Interviewer: An arginine in a glycine-rich loop stands out at this site on molybdenum cofactor guanylyltransferase from Wohlfahrtiimonas. The target reads: MSRIIGLILSGGAGSRLGGVNKGLVDIAGKPLAAHVYDRLAPQVDAVYLSANHDQAAYRNICANIIEDQPEFYRDGPLAGLHSLIPYVDADDLIQVVTCDAPLLPRDLVAVQQDYLRAHQLDAVWPSDGERDHYGVLMVKGRCLPELTQLLKDQKRRIRDFLTQMNSGAVPFADPTAFINGNDSAALERIATILKDKTC

The starting antibody Fv, numbered sequentially along each chain, reads: VH: EVQLVESGPGLVQPSQSLSITCTVSGFSDTPDNIHWVRQSPGKGLEWLGVIFSIGITKYNAAFISRLSITKDNSKSQVFFKMNSLQPNDTAVYYCDREDESTGLIEYWGQGTLVTVSA VL: DVLMTQSPLSLPVSLGDQASISCRSSQTLPHEYGHYFLEWYLQKPGQSPKLLIYKASKVYYGVPDRFSGSGSGTDFTLKISRVEAEDLGVYYCFQGVGEQATFGGGTKLEIK

In silico complex, binder last:
């Protein structure tokens, strides 16, 4: 029986000048990545978190921590997805999310899975009418082995991966569902929404 | 494919403030950290500071007392302000995009020349 | 502060020559899995700098394979196996892990 595997990308933990690990920024009483975990975990069979730094802190959030392979260390989000290959089967579905988007729809996985099946796609991502959110990617496990050659060819963008397969955007009506904690105003909006128990 | 464009005043009087706007466009899968670098004939390339995607800043210690970097994500703009300019601050000022996931500064703006009159 | 010293300051060449540019840091640069976080940039006349090499030895996407980088610790080298006219300009090494970022002073590659 195929599984749905969640992957949380911690992303910017390794900025050159020791920037902030966004996933560990507290908001509404717990880290951003913990909010993301709480939204994703009920929708999937297992969750892995990709982190190259602060693994001890992230283990308080997710038991399954993975790190970029040495050859592709800090080569971008595709390196994080590549690190999941040993843990997934060809028939699995992989739901990727970023650690800084804590307002993910509680039906995200179901909606993306239904769309992927109805349109016979290998990969899907949400589009909210303002932008495409490629970091919230659902992809078939059998597509992941191609990542090795893409990374060796120094291709790092998620779109470089998507051109290898049949993929499409899934409409989502609410752009606030995919808001990232990219500044203090966004973090305050997120905190307000999270404290309002109707989300 | 990420593009950066600096927009600045060109000429600044001594002791006045410099304001430069960096407009960031193009597609990116990952968050941006925006660096500021200047280039002068006598000093080459000098790193001035960075604003991280989350809005936190770091500044070169030599400039920290007179430098402020802020941003407006809704306009995809980063604002550079430096106070108390002197003639030796004459330089080409660049904004640069660091990919937060890799730490690479891949994209530079075209630069804007700022001349501080003698 | 980490000081980055480049040599030579000027490197006159003939087209087709091999060229070698050195960058020395005042202290061991940070590294993980053998990857030293040092970049090389080329600034052609009238242009902004362009990334050539990252992690000391990895060639950036779209950069010709005649460019290579090597080194570890405090000593780093950029090599061009066969110089072409489009390679002329000023080469900068760069480090930016920790407290501050610093550039080398530049090496001008120019025709004899």
């Amino acid at each position: 029986m195929s599984r749905i595997i969640g992957l949380i990308l911690s992303g910017g933990a390794g900025s050159r000048l020791g920037g902030v690990n966004k996933g560990l920024v507290d908001i509404a009483g717990k880290p951003l990545a913990a909010h993301v975990y709480d939204r994703l975990a009920p929708q999937v069979d297992a969750v892995y978190l990709s982190a190259n730094h602060d693994q001890a802190a992230y283990r308080n959030i997710c038991a399954n921590i993975i790190e970029d392979q040495p050859e592709f260390y800090r080569d971008g989000p595709l390196a994080g997805l590549h690190s999941l290959i040993p843990y997934v089967d060809a028939d699995d579905l992989i739901q990727v999310v970023t650690c800084d988007a804590p307002l993910l729809p509680r039906d995200l996985v179901a909606v993306q899975q239904d769309y992927l099946r109805a349109h016979q796609l290998d990969a899907v991502w949400p589009s909210d009418g303002e932008r495409d959110h490629y970091g919230v990617l659902m992809v078939k496990g059998r597509c992941l082995p191609e990542l090795t050659q893409l990374l060796k060819d120094q291709k790092r963008r998620i779109r470089d991966f998507l051109t290898q397969m049949n993929s499409g955007a899934v409409p989502f009506a609410d752009p606030t569902a995919f808001i990232n904690g990219n500044d203090s105003a966004a973090l305050e909006r997120i905190a307000t929404i999270l404290k309002d128990k109707t989300c | 494919e990420v593009q950066l464009v600096e927009s600045g005043p060109g000429l600044v009087q001594p002791s006045q403030s410099l304001s430069i706007t960096c407009t960031v466009s193009g597609f990116s899968d990952t968050p941006d950290n925006i660096h500021w670098v200047r280039q002068s004939p006598g000093k080459g390339l000098e790193w001035l500071g960075v604003i991280f995607s989350i809005g936190i800043t770091k500044y070169n210690a030599a400039f920290i007392s007179r430098l402020s970097i802020t941003k407006d994500n809704s306009k995809s703009q980063v604002f550079f302000k430096m106070n108390s300019l002197q003639p030796n601050d004459t330089a080409v000022y660049y904004c640069d995009r660091e990919d937060e996931s890799t730490g690479l500064i891949e994209y530079w703006g075209q630069g804007t020349l700022v001349t501080v009159s003698a | 502060d980490v000081l980055m010293t480049q040599s030579p300051l000027s490197l006159p060449v003939s087209l087709g020559d091999q060229a070698s540019i050195s960058c020395r840091s005042s202290q061991t640069l940070p590294h993980e899995y053998g990857h030293y976080f040092l970049e090389w940039y080329l600034q052609k006349p009238g242009q902004s700098p362009k990334l050539l090499i990252y992690k000391a030895s990895k060639v950036y996407y779209g950069v010709p394979d005649r460019f290579s980088g090597s080194g570890s610790g405090t000593d780093f080298t950029l090599k061009i196996s066969r110089v072409e006219a489009e390679d002329l300009g000023v080469y900068y090494c760069f480090q930016g892990v920790g407290e501050q970022a610093t550039f080398g002073g530049g090496t001008k590659l120019e025709i004899k």

How do they meet?

Designer: That arginine, target R16, pairs with light E39 and hydrogen-bonds to both CDR3 loops. Target Y73, R74 and D75 lie mostly against the light chain, and L17, V20 and K22 against the heavy. Every structure and binding effect here comes from computation rather than experiment.

Interviewer: Judge light Y33->K: does binding drop?

Designer: No, it is predicted to climb, and this mutant becomes the reference. The CDR-L1 tyrosine hydrogen-bonds to target E67 and rests against P70 and Y73. Lysine gives up P70 but keeps Y73 and makes a salt bridge with E67, probably a better match for that carboxylate.

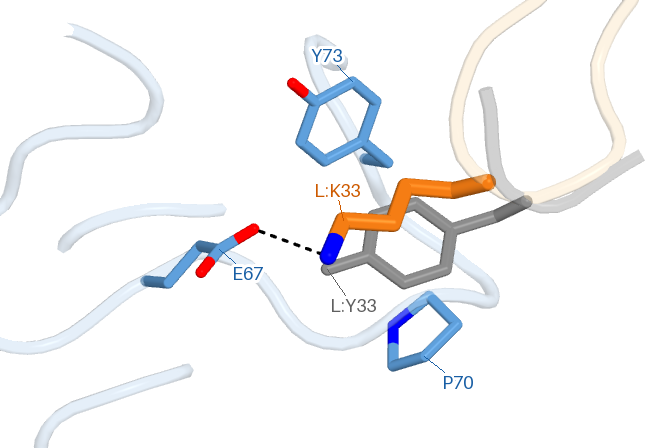
Light Y33->K near target E67, P70 and Y73, with the old side chain gray, the new one orange and target residues blue. These views use one predicted model apiece and draw its polar contacts as dashes; the text follows the consensus of the predictions, so the two can differ.

Interviewer: Predict the consequence of light Q100->D for target engagement.

Designer: Probably weaker engagement, so the reference stands. Both residues only graze target L17 from CDR-L3. Light Y54 loses its hydrogen bond to target R156, but the contacts offer no clear explanation.

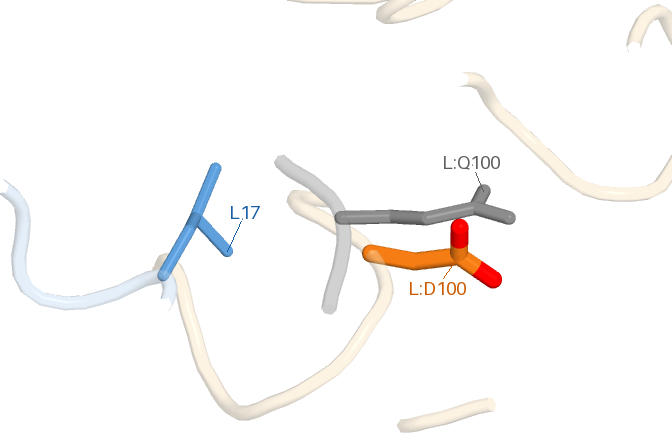
Light Q100->D beside target L17.

Interviewer: Is light K55->Y a weaker or stronger partner?

Designer: Weaker, the model suggests. This CDR-L2 lysine bonds to the backbone of target Y73 and pairs with D75. Tyrosine moves to R74, lying against it and bonding to its backbone, which apparently cannot replace the charge pair. Lysine stays.

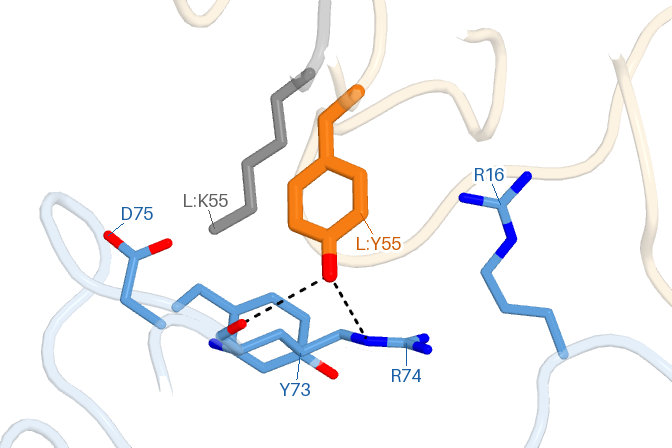
Light K55->Y with target Y73, R74 and D75.

Interviewer: Give me a call on heavy S53->G: keep, cut, or indifferent?

Designer: Cut; predicted binding worsens. In the reference, this CDR-H2 serine only brushes target K22, N182 and D183. With glycine, heavy I54 loses target K22 and heavy T30 loses P77, so added flexibility may unsettle the neighboring contacts.

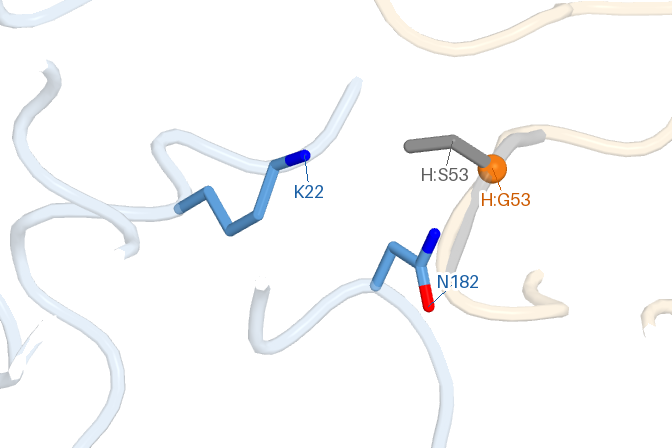
Heavy S53->G near target K22 and N182.

Interviewer: Does binding fall with light Y60->K?

Designer: No, computed binding rises, giving a new reference. The CDR-L2 tyrosine skims target R156, and the lysine skims Q154. Elsewhere, heavy E98 and E100 settle against target S15 and G14, and light Y54 against Q154, while light K58 loses its salt bridge to D75. The benefit looks indirect.

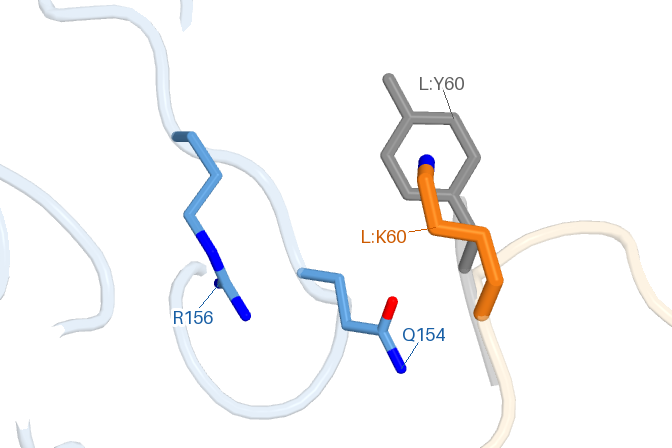
Light Y60->K near target Q154 and R156.

Interviewer: What should heavy P31->Y do to engagement?

Designer: Probably weaken it, so proline stays. It hardly reaches target K22, whereas tyrosine lies against N182. But heavy D29 loses target I158 and heavy T30 loses P77, suggesting that the rigid proline holds CDR-H1 in shape.

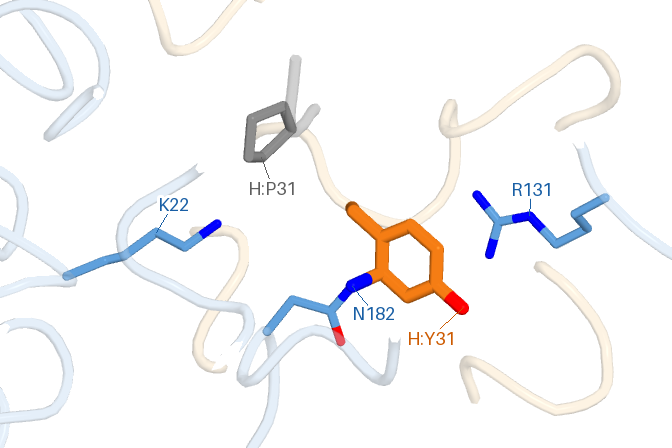
Heavy P31->Y with target K22, R131 and N182.

Interviewer: Is light K33->R a weaker or stronger partner?

Designer: Neither, by prediction, so lysine remains. Arginine keeps the salt bridge to target E67 and the Y73 contact, and adds a hydrogen bond to the N52 backbone. Either positive side chain seems to serve.

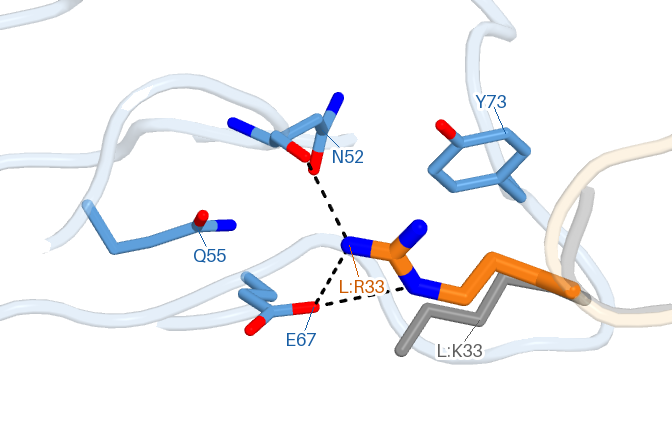
Light K33->R with target N52, E67 and Y73.

Interviewer: Your call on heavy K58->D/G103->E?

Designer: Cut; modelled binding worsens sharply. In CDR-H2, aspartate loses lysine's hydrogen bond to the target L17 backbone. In CDR-H3, glutamate keeps glycine's bond to target R16 and adds backbone bonds from G14 to R16, plus a salt bridge with R74. Yet heavy W47 loses target L17 and heavy F52 loses S15. The loop may be seated less well, though neither replacement can be blamed alone.

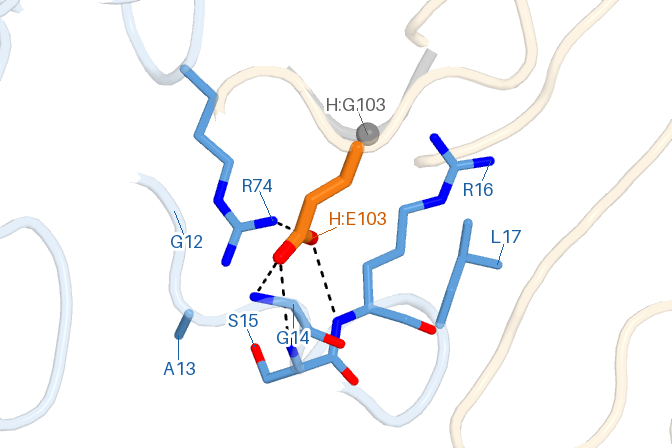
Heavy G103->E with target G14, S15, R16 and R74.

Interviewer: Judge light V59->L/Y61->N: does binding drop?

Designer: No, it is expected to hold steady, and the reference is unchanged. Both CDR-L2 positions bond to target Q154 through their backbones, before and after, which may explain the tolerance. Asparagine's added bond to the target D153 backbone brings no net gain.

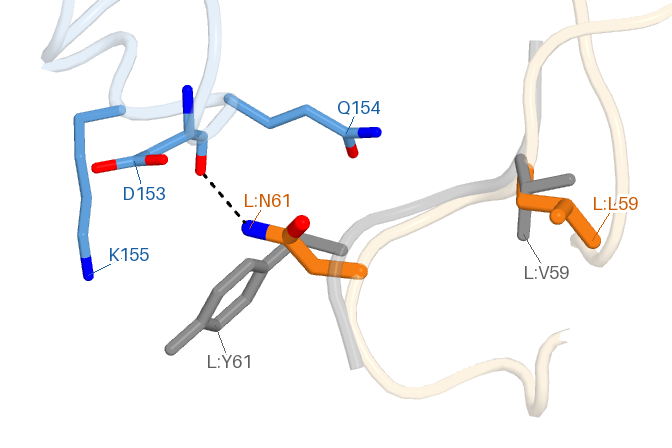
Light V59->L/Y61->N with target D153, Q154 and K155.

Interviewer: Predict the consequence of heavy S101->G/light V59->P.

Designer: Probably no change in engagement, and neither is kept. Serine and glycine in CDR-H3 both make only glancing contact near target R74 and G76. Proline preserves valine's backbone bond to target Q154, so these side chains seem to contribute little.

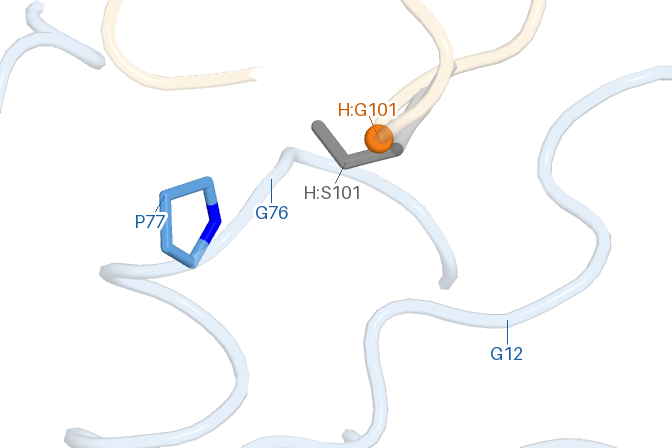
Heavy S101->G near target G12, G76 and P77.

Interviewer: Weaker or stronger with light K33->R/Y54->F?

Designer: Apparently neither in the model, so the reference stands. Arginine again keeps target E67 and Y73 and reaches N52. At framework position 54, phenylalanine retains the contact with target Q154 but loses the hydrogen bond to R156. Since arginine alone is neutral, that bond looks dispensable.

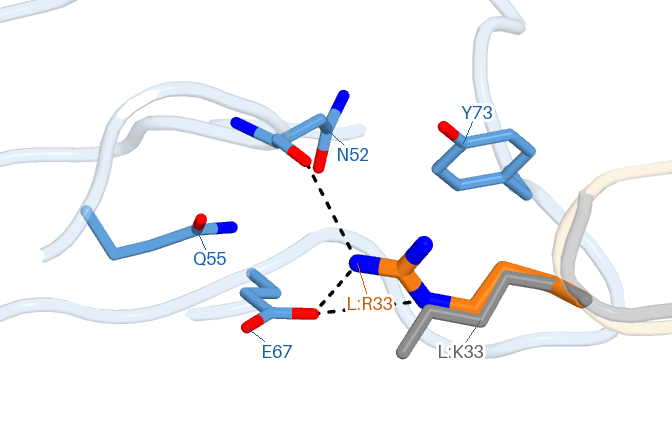
Light K33->R with target N52, E67 and Y73.

Interviewer: Keep, cut, or indifferent on heavy F27->L/light K33->Y?

Designer: Cut; computed binding worsens. In CDR-H1, phenylalanine touches target Y134 and R159, while leucine reaches only R159. Tyrosine regains target P70 but reduces the E67 salt bridge to a hydrogen bond. That fits the earlier preference for lysine, though leucine's share is unknown.

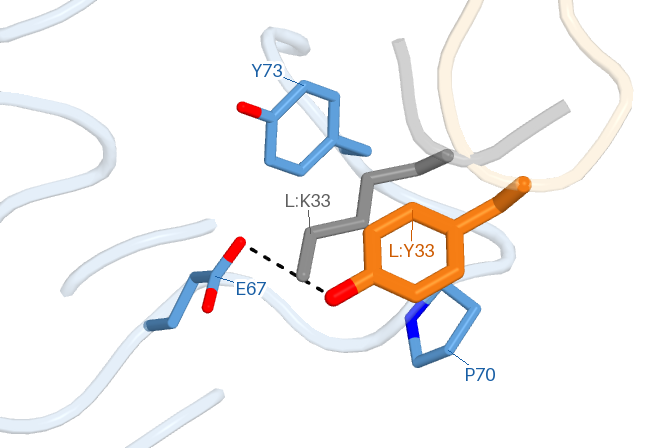
Light K33->Y with target E67, P70 and Y73.

Interviewer: Does binding drop with heavy T30->S/K58->E?

Designer: Yes, predicted binding drops steeply, and both are discarded. Serine, a methyl group short of threonine, loses target P77, and glutamate loses the L17 backbone bond. An acid cannot donate to a backbone carbonyl as lysine can. Both mutants with an acid at heavy 58 fare badly, which implicates that position without isolating it.

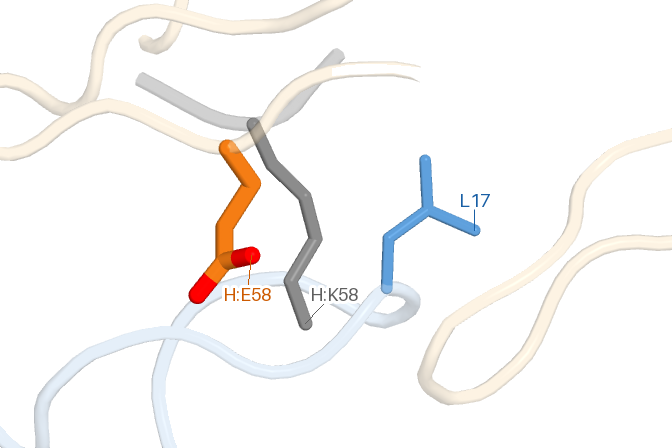
Heavy K58->E beside target L17.

Interviewer: What do you expect from heavy T102->Y/light K55->D?

Designer: Probably much weaker engagement, so neither carries forward. In CDR-H3, tyrosine extends threonine's contact with target D75 to R74, G76 and R156. Aspartate trades lysine's bonds to target Y73 and D75 for salt bridges with R16 and R74, while heavy D29 loses I158. Removing this lysine again accompanies a setback, but the tyrosine may contribute.

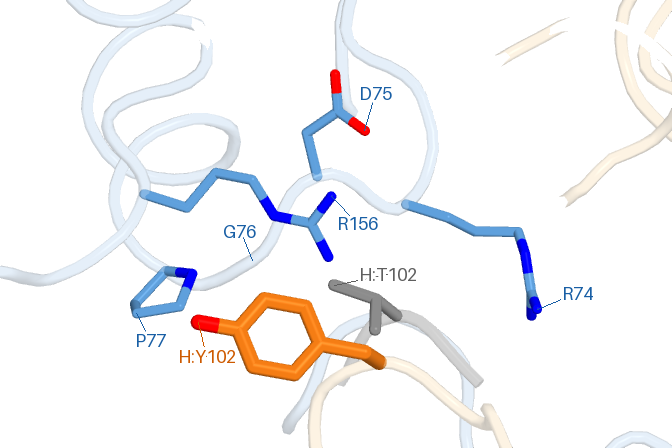
Heavy T102->Y with target R74, D75, G76 and R156.

Interviewer: Is heavy S53->Y/light Y54->Q a weaker or stronger partner?

Designer: Far weaker, the prediction says, and the reference stays. Unlike the small serine, tyrosine presses against target K22 and N182. Glutamine loses the light tyrosine's hold on target Q154 and R156, and light F37 loses R16 and Y73. Added bulk or the missing ring could be shifting the antibody.

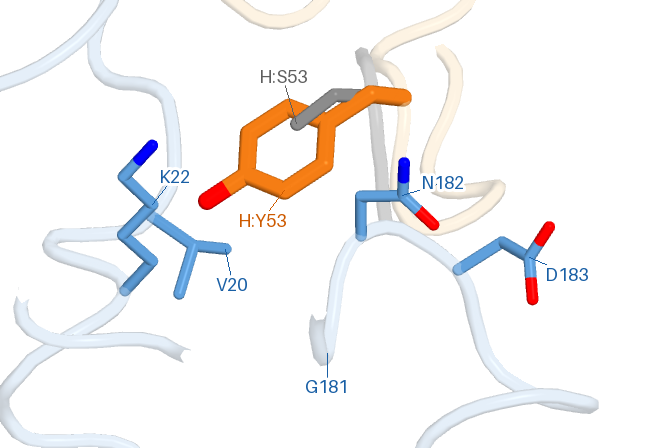
Heavy S53->Y with target K22, N182 and D183.

Interviewer: Give me a call on heavy I54->L/light H31->P.

Designer: Keep; predicted binding improves. Leucine in CDR-H2 retains isoleucine's contacts with target V20 and K22 and also reaches N182 and D183, perhaps because it branches farther from the backbone. Neither residue at light 31 engages the target consistently, though proline could stiffen CDR-L1. The credit belongs to the pair.

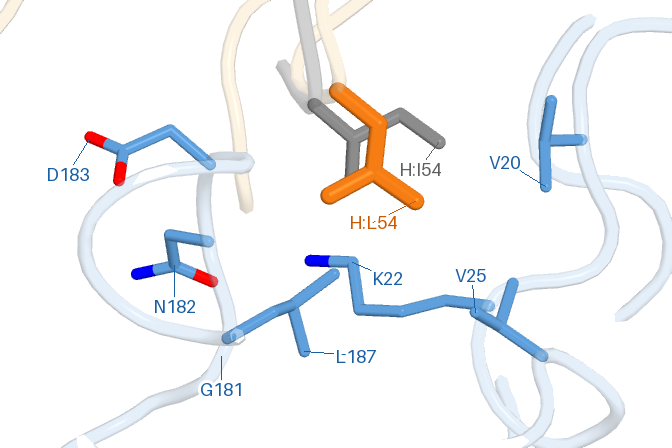
Heavy I54->L with target V20, K22, N182 and D183.

Interviewer: Which design comes out best overall?

Designer: That mutant, carrying heavy I54->L and light H31->P/Y33->K/Y60->K. Its interface is confidently modelled, and its predicted binding is far better than the start's. It reads: VH: EVQLVESGPGLVQPSQSLSITCTVSGFSDTPDNIHWVRQSPGKGLEWLGVIFSLGITKYNAAFISRLSITKDNSKSQVFFKMNSLQPNDTAVYYCDREDESTGLIEYWGQGTLVTVSA VL: DVLMTQSPLSLPVSLGDQASISCRSSQTLPPEKGHYFLEWYLQKPGQSPKLLIYKASKVKYGVPDRFSGSGSGTDFTLKISRVEAEDLGVYYCFQGVGEQATFGGGTKLEIK

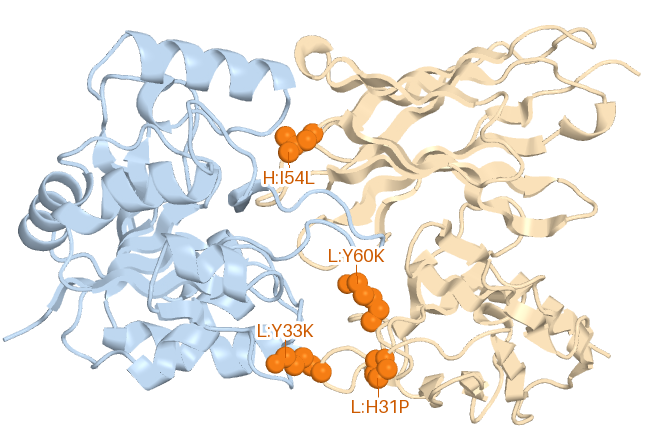
The final complex, target pale blue and binder pale orange, with side chains that differ from the start as orange spheres.

Interviewer: So what does this target want from a binder?

Designer: The predictions favor positive side chains facing its acids: lysine or arginine at light 33 for target E67, and lysine at light 55 for D75. They also appear to favor lysine at heavy 58 for the target L17 backbone. Light E39 and heavy E100, never varied, supply the opposite charge for target R16 and K22.

Around those pairs, the best model has leucine at heavy 54 over target V20 and K22, an aromatic ring at light 54 against Q154, and lysine at light 60 at the interface's edge. Light 59 and 61 seem tolerant.

The predictions argue for retaining heavy P31, heavy S53 and light Q100, and against tyrosine at light 33 or 55. Acids at heavy 58 or light 55 look risky, although they appear only in paired replacements. Extra contacts alone are a poor guide, since several mutants gain them while losing established ones and are predicted to bind worse.